The target is a bacterial dienelactone hydrolase domain-containing protein.

Target sequence: MNGKMIEVGEKSNSVRGYLSLPESNKGPGVLVIQEWWGLVHHIKKQADVFAENGYVAFAPDLYDGVTAEEPDHAMTLMRELEMDHAARVLKAASSFLKSHALNSTGKVGCVGYCMGGGMCFYLATMNAVDAVAPYYGVLTKHEPDWSKVNCAIQGHYAENDPVTDQVPDLRRALDEHEVKNEFFIYSGAQHAFCNDDRSEVYDQEAAELSLTRTVEFFKKELS

Starting binder sequence: SRRREAIKRFLKALIYDNFGPALYGDDDDDDDDPRRRRQRKEYKELSRKWFGFDDDEIAEIFRR

This is the structural model for those sequences.
């Protein structure tokens, strides 16, 4: 891993997270949002991957330094996470990236996985980011206000995943509100197909193709 | 709605994948495992808090 844990912002609104810098030393920002496990190795690796593709990548810690190794603990951490707290942390993380000295465009894209994929949609409604790429995103009980979305959305979903059944309705809602959107469904893939720490669900072809598409999407939207 | 049904199916599958099929069902006397009772209660609370499911919808998630 080539990044480092940092803490940024003022004490009343500080954000901890994993920062990974591009080899070129300049590029747009990319916010990387965790699964329900916390800021674990897989998420830090995703930040490193975006940095290798030229982005100032930051993965904020939504769980205050705690991670889960088993489902019982992950369930407790997710249940205890307040949405207002998560939104505050993610907005502060985006502000940090927008003003980072190495952010060449002042723009920030957002990628997120599962729980974090769902949060991408909510961040899009808050004008906190300039493009979002949700991966197998799980929405909450609150319908996002699609009329407030001003950035493009590129969704990445797995064929063999119940959450993918929501995609036609998501596309329809976004089209009705004239939100630029594009959704890819990866044949044969399962929920969490990007997680190479979970060999039972990892799908290398889907993970590589989705990354290529996300990098191309961010190149277009964050320039 | 289709989204609501998709999320119920996801939560049902998540039980199997992360806790095993023994978590399905209810707090029957024959299933008197304190850990399973706590896991069900916590999962039901998560389902209510994050996804807004009512008791009937939660029962569907736990149905074998």
């Amino acid at each position: 891993m080539n990044g480092k844990m940092i803490e940024v912002g003022e004490k009343s609104n500080s954000v901890r997270g994993y920062l990974s810098l591009p080899e070129s030393n300049k590029g747009p920002g990319v916010l990387v949002i965790q699964e329900w496990w916390g800021l674990v190795h897989h998420i830090k690796k995703q930040a490193d991957v975006f940095a290798e593709n030229g982005y100032v990548a930051f993965a904020p810690d939504l769980y205050d330094g705690v991670t889960a190794e088993e489902p019982d603990h992950a369930m407790t951490l997710m249940r205890e996470l307040e949405m207002d707290h998560a939104a505050r942390v993610l907005k502060a993380a985006s502000s940090f990236l927008k003003s980072h000295a190495l952010n060449s465009t002042g723009k920030v894209g957002c990628v997120g996985y599962c729980m974090g994929g769902g949060m991408c949609f909510y961040l899009a409604t808050m004008n906190a980011v300039d493009a979002v790429a949700p991966y197998y995103g799980v929405l909450t009980k609150h319908e996002p206000d699609w009329s407030k979305v001003n950035c493009a959305i590129q969704g990445h979903y797995a064929e063999n995943d119940p959450v993918t059944d929501q995609v036609p309705d998501l596309r329809r809602a976004l089209d009705e509100h004239e939100v630029k959107n594009e959704f890819f469904i990866y044949s044969g893939a399962q929920h969490a197909f990007c997680n190479d720490d979970r060999s039972e669900v990892y799908d290398q072809e889907a993970a590589e193709l989705s990354l290529t598409r996300t990098v191309e999407f961010f190149k277009k939207e964050l320039s | 709605s289709r989204r609501r049904e998709a999320i119920k199916r996801f939560l049902k599958a998540l039980i199997y994948d992360n806790f095993g099929p023994a978590l399905y069902g209810d707090d029957d006397d024959d299933d008197d495992d304190p850990r399973r009772r706590r896991q069900r209660k916590e999962y039901k609370e998560l389902s209510r808090k994050w996804f807004g499911f009512d008791d009937d919808e939660i029962a569907e998630i736990f149905r074998r």

All structures and outcomes here are computed predictions, and none has been tested experimentally.

## Mutant 1: binder Ile61

Changing isoleucine 61 to valine moves predicted binding sharply downward from the baseline, the starting design. Ile61, in helix 3, has no stable target contact, yet the mutant cannot be placed reliably on the target. Contacts do not explain this; the shorter side chain may support the binder's fold less well.

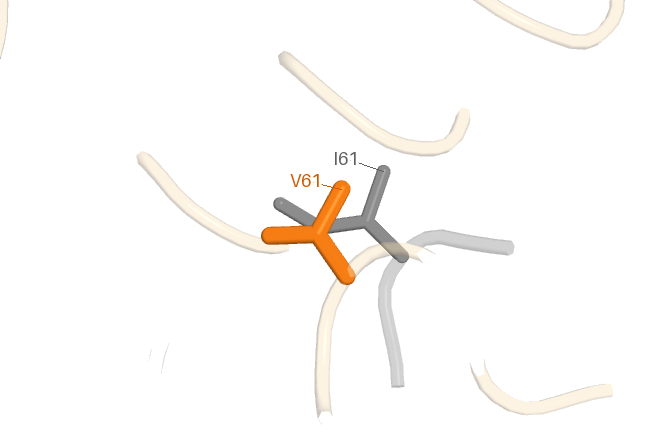
Binder isoleucine 61 to valine, old side chain gray and new orange; target residues, blue in other close-ups, are too distant to draw. Throughout, dashed lines are the polar contacts of just the one model drawn; the text counts only contacts that most of the models share.

## Mutant 2: binder Leu14

In predicted binding, the leucine 14 to histidine mutant is essentially unchanged. Both side chains reach from helix 1 to rest against target Trp36, suggesting that this contact tolerates a polar ring. The baseline keeps leucine.

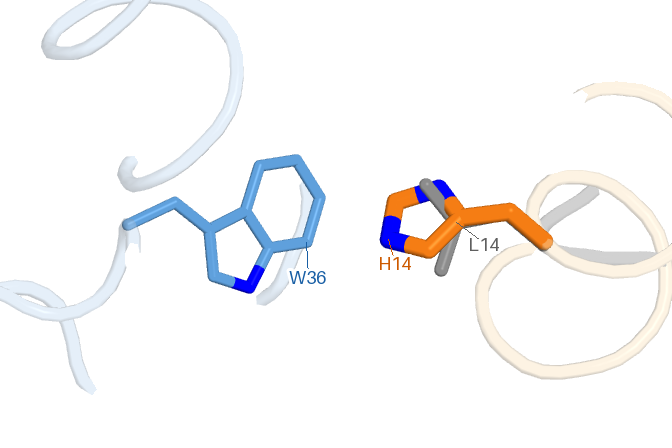
Binder leucine 14 to histidine, beside target Trp36.

## Mutant 3: binder Phe10

The prediction for phenylalanine 10 to tyrosine is that it binds far worse. Phe10, in helix 1, nestles against target Val138, Val163 and His191, while the mutant has no dependable binding mode. Tyrosine adds only a hydroxyl, which may be costly to bury in this largely nonpolar patch.

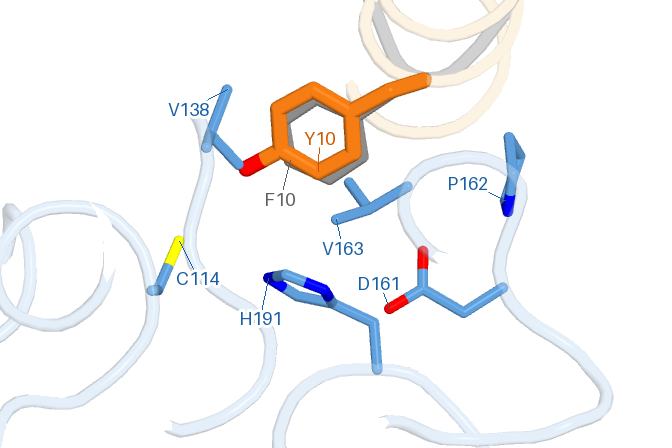
Binder phenylalanine 10 to tyrosine, among target Val138, Val163 and His191.

## Mutant 4: binder Leu46

There is reason to expect that leucine 46 to tyrosine makes binding much weaker. Leu46, in helix 2, lies against target Met78 and Arg79. With tyrosine, the binder's placement becomes uncertain, perhaps because the long, rigid ring does not fit leucine's space.

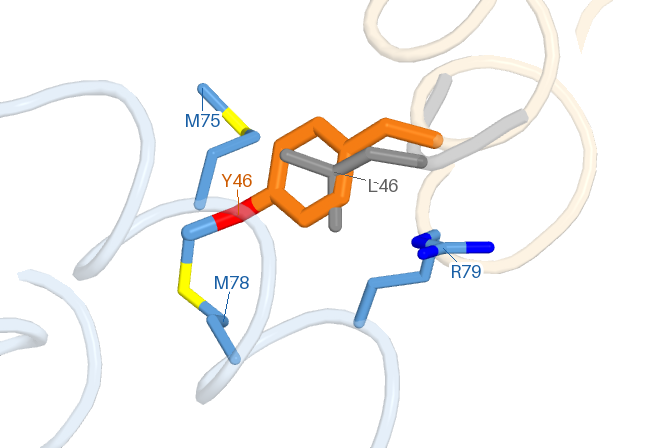
Binder leucine 46 to tyrosine, near target Met75, Met78 and Arg79.

## Mutant 5: binder Lys49

After lysine 49 to tyrosine, modelled binding falls far below the baseline. From helix 2, Lys49 forms a salt bridge with target Glu82, leans on target Arg79 and hydrogen-bonds to that residue's backbone, while its own backbone bonds to target Lys141. The mutant yields no reliable complex, plausibly because a neutral ring cannot replace a flexible, charged side chain here.

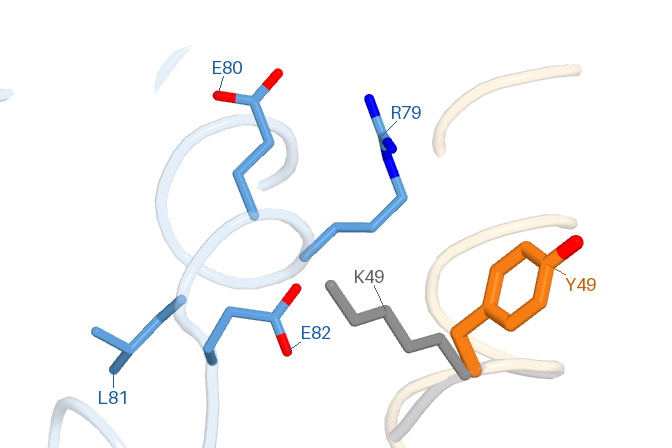
Binder lysine 49 to tyrosine, alongside target Arg79 through Glu82.

## Mutant 6: binder Arg3

The arginine 3 to histidine mutant is severely impaired in predicted binding. Arg3, early in helix 1, touches target Leu139 and Gln166 and forms a salt bridge with target Glu143. No trustworthy arrangement emerges with histidine. This mutant alone cannot distinguish the cost of losing arginine from that of accommodating a ring.

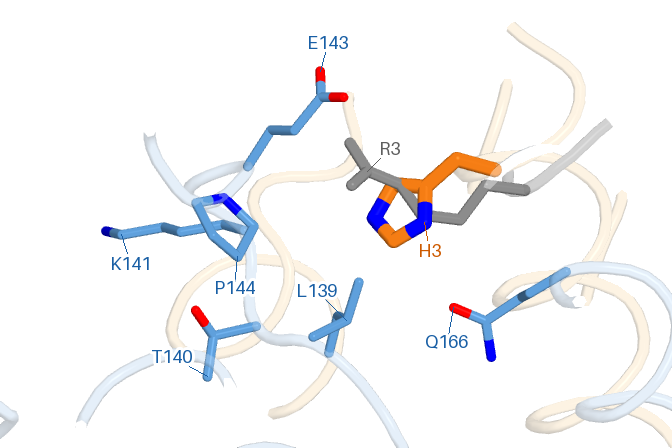
Binder arginine 3 to histidine, near target Leu139, Glu143 and Gln166.

## Mutant 7: binder Tyr43

For tyrosine 43 to phenylalanine, the prediction is better binding. Either ring sits in helix 2 against target Met75, so no new contact explains the gain. Removing the hydroxyl may better suit methionine's nonpolar side chain. The substitution is carried into the baseline.

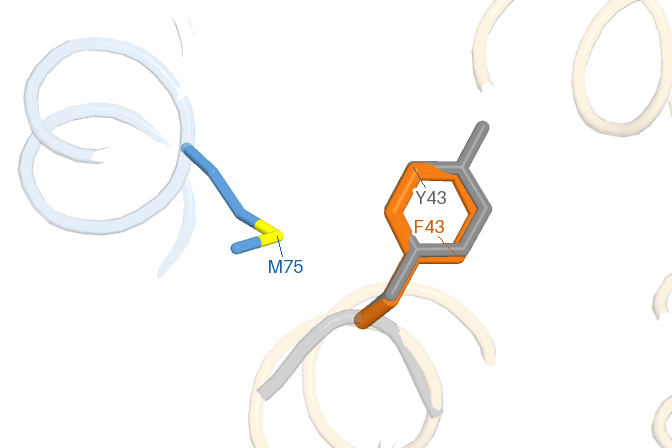
Binder tyrosine 43 to phenylalanine, beside target Met75.

## Mutant 8: binder Asp32

Changing aspartate 32 to proline is expected to make binding stronger. Neither residue holds a target contact from this acidic loop, so the effect appears indirect. Proline restricts the backbone and removes a negative charge, either of which could steady the loop. The baseline now carries Pro32 and Phe43.

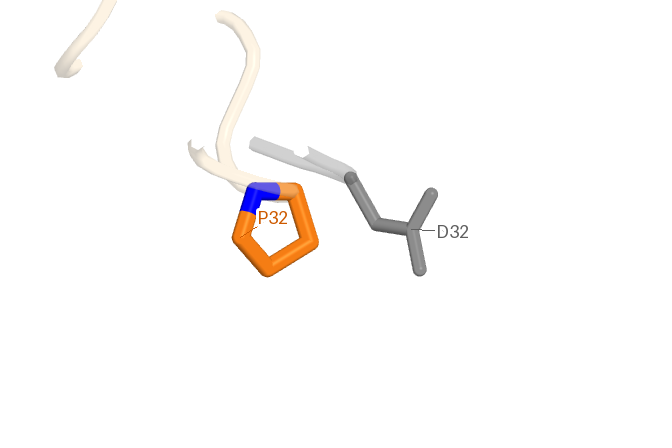
Binder aspartate 32 to proline, with no target residue close enough to draw.

## Mutant 9: binder Arg40

With arginine 40 to lysine, computed binding drops steeply from the new baseline. This helix 2 position has no persistent target contact before or after, leaving the loss unexplained. Both residues are positive, so conserving charge is apparently not enough.

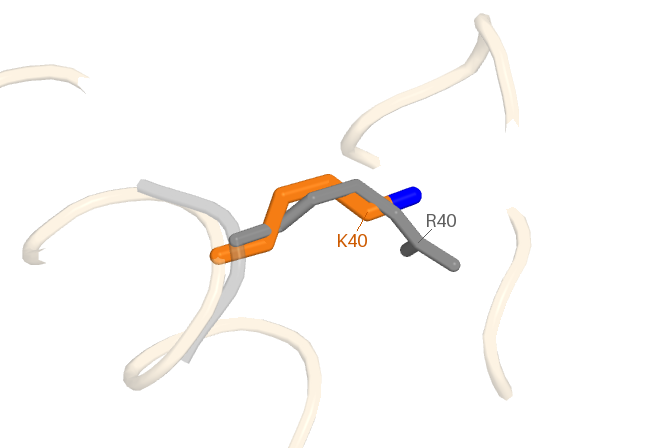
Binder arginine 40 to lysine, with no target residue in range.

## Mutant 10: binder Asp17

In modelled binding, the aspartate 17 to methionine mutant is about level with the baseline. Neither side chain engages the target steadily from helix 1, so the added hydrophobic surface seems to find no partner. Aspartate stays.

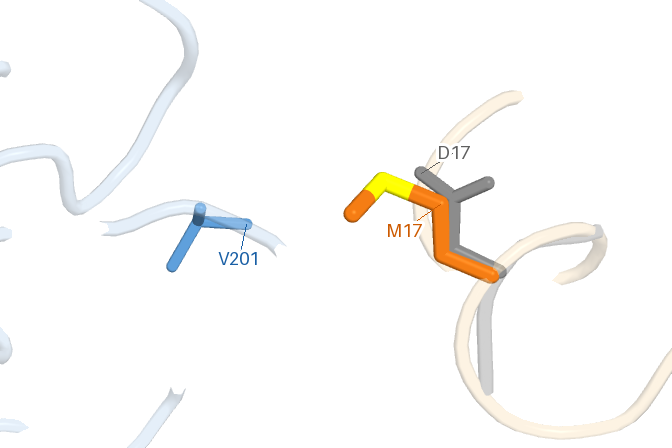
Binder aspartate 17 to methionine, with target Val201.

## Mutant 11: binder Ile7

The isoleucine 7 to leucine mutant is predicted to bind worse. Ile7, in helix 1, grazes target Leu139. Leucine brushes both target Val138 and Leu139, but binder Phe51 loses its packing against Leu139. Moving the side chain's branch point may disturb this hydrophobic cluster.

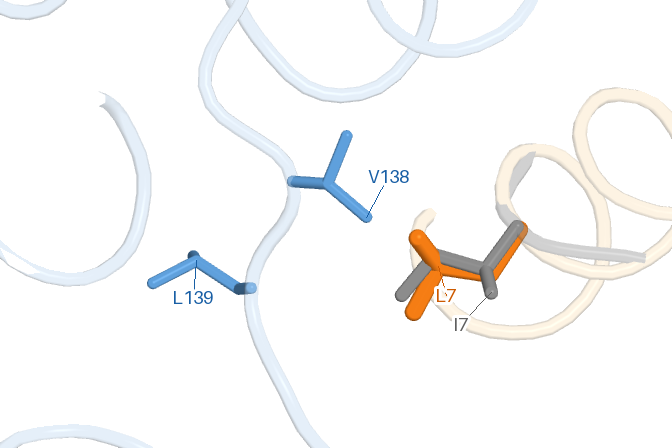
Binder isoleucine 7 to leucine, near target Val138 and Leu139.

## Mutant 12: binder Asn18

Asparagine 18 to histidine is expected to make binding neither appreciably stronger nor weaker. Asn18, in helix 1, meets target Pro71; histidine keeps that contact and also reaches target Trp36 and Trp37. The cost of burying a polar ring may offset the extra packing. Asparagine is retained.

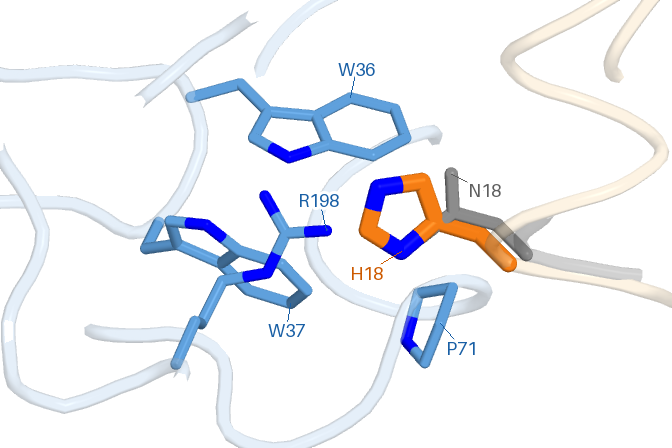
Binder asparagine 18 to histidine, with target Trp36, Trp37 and Pro71.

## Mutant 13: binder Tyr16

After tyrosine 16 to lysine, predicted binding hardly moves. Neither residue makes a lasting target contact from helix 1, which may be why such different chemistry is tolerated. The baseline stands.

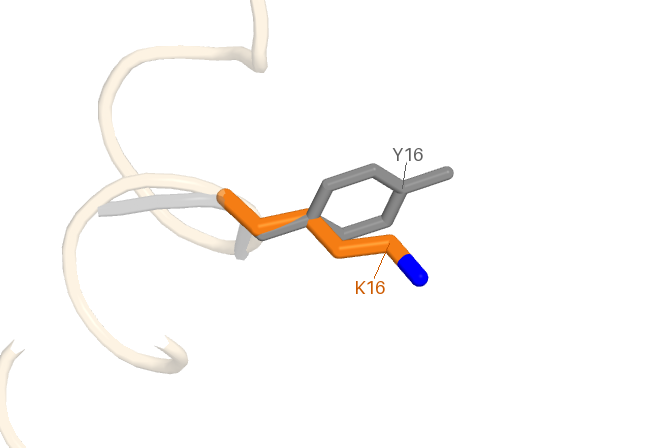
Binder tyrosine 16 to lysine, with no target residue near enough to show.

## Mutant 14: binder Arg3

The arginine 3 to glycine mutant is roughly unchanged in computed binding. Arginine's packing and its salt bridge to target Glu143 disappear, and glycine only skims target Gln166 and Asp169. Binder Ala6 also replaces binder Arg2 in packing against target Asp165. Arg3 stays, but its contacts look dispensable, suggesting that histidine's penalty comes from the ring itself.

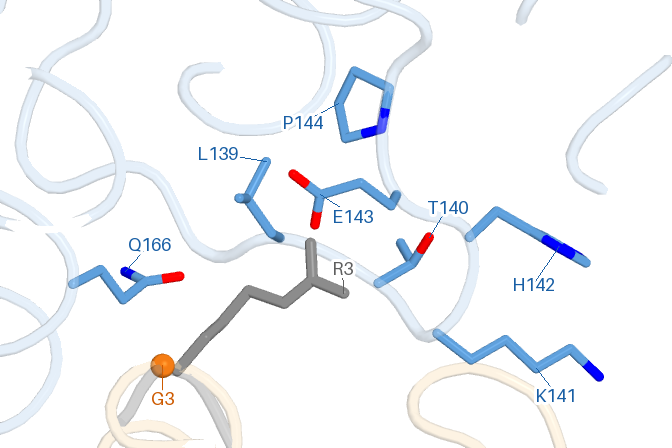
Binder arginine 3 to glycine, near target Leu139, Glu143 and Gln166.

## Mutant 15: binder Leu46

Leucine 46 to tyrosine, now alongside Pro32 and Phe43, is predicted to bind far worse. Leucine's contacts with target Met78 and Arg79 again give way to an uncertain complex. The same result on both backgrounds points to a local problem of fit.

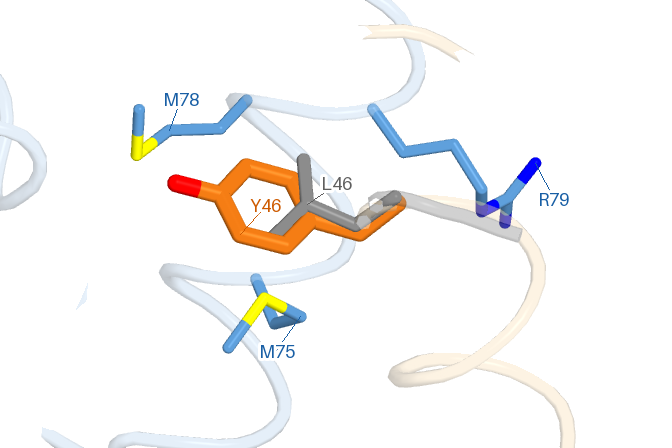
Binder leucine 46 to tyrosine, with target Met75, Met78 and Arg79.

## Mutant 16: binder Gln39

There is reason to expect that glutamine 39 to asparagine weakens binding. Gln39, in helix 2, rests against target Asp72 and hydrogen-bonds to it. Asparagine touches target Met75 instead, and binder Glu42 loses its hydrogen bond to target Thr76. One methylene shorter, the side chain probably cannot reach Asp72.

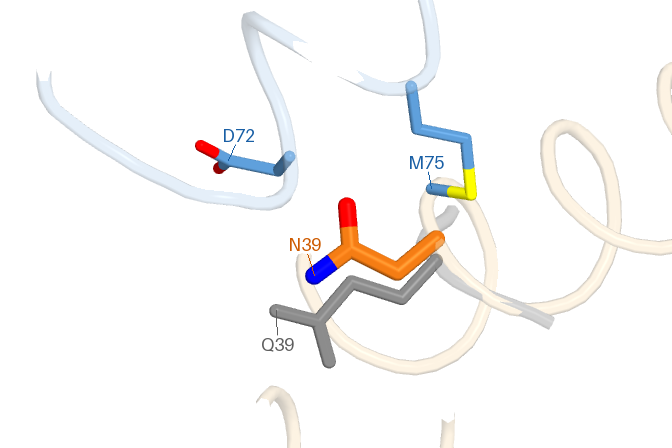
Binder glutamine 39 to asparagine, near target Asp72 and Met75.

## Mutant 17: binder Glu42

Glutamate 42 to phenylalanine sends modelled binding far below the baseline. From helix 2, Glu42 lies against target Met75, hydrogen-bonds to target Thr76 and pairs with the charge of target Arg79. The mutant cannot be positioned with confidence, plausibly because phenylalanine adds bulk and can make neither polar interaction.

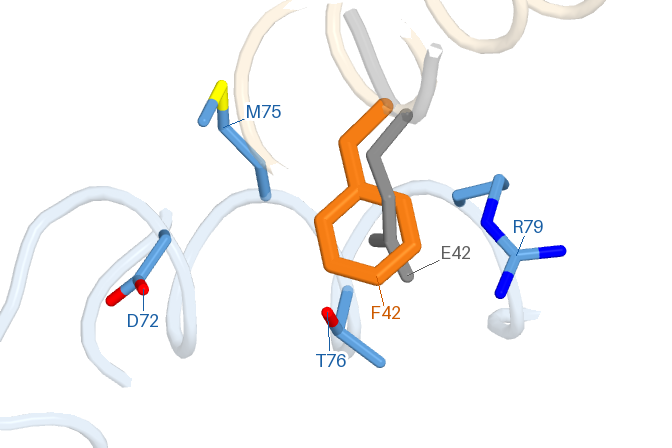
Binder glutamate 42 to phenylalanine, among target Asp72, Met75, Thr76 and Arg79.

## The resulting design

The best design is mutant 8, combining tyrosine 43 to phenylalanine with aspartate 32 to proline. It is predicted to bind far better than the starting design, and its interface is modelled with confidence.

Final binder sequence: SRRREAIKRFLKALIYDNFGPALYGDDDDDDPDPRRRRQRKEFKELSRKWFGFDDDEIAEIFRR

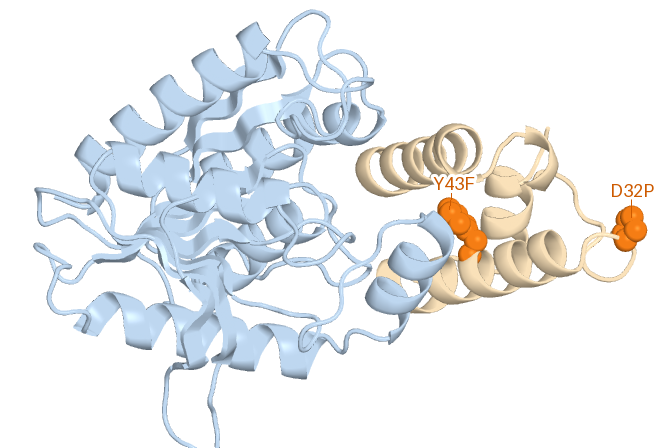
The final complex, target pale blue and binder pale orange, with binder Pro32 and Phe43 as orange spheres.

## What this target wants from a binder

The predictions favor a closely fitted hydrophobic center presented by helices 1 and 2. This means phenylalanine over tyrosine at binder position 10, against target Val138, Val163 and His191, and at position 43, against target Met75. Leucine suits position 46, and isoleucine at 7 preserves binder Phe51's packing against target Leu139. Binder Trp50 lies among target Met78, Leu81, Met83, Met115 and Met119, and binder Phe19 covers target Pro71 and Met75, though positions 19, 50 and 51 are untested.

Around that center, the predictions favor polar side chains with matching charge and reach: binder Gln39 for target Asp72, binder Glu42 for target Thr76 and Arg79, and binder Lys49 for target Glu82. Outside the interface, they favor proline at binder position 32, arginine at 40 and isoleucine at 61, so even conservative substitutions there deserve caution.

The substitutions tried at binder positions 14, 16, 17 and 18 make little predicted difference, even where they add contacts. The predictions argue against shortening binder Gln39, and against placing histidine at 3, phenylalanine at 42, or tyrosine at 10, 46 or 49.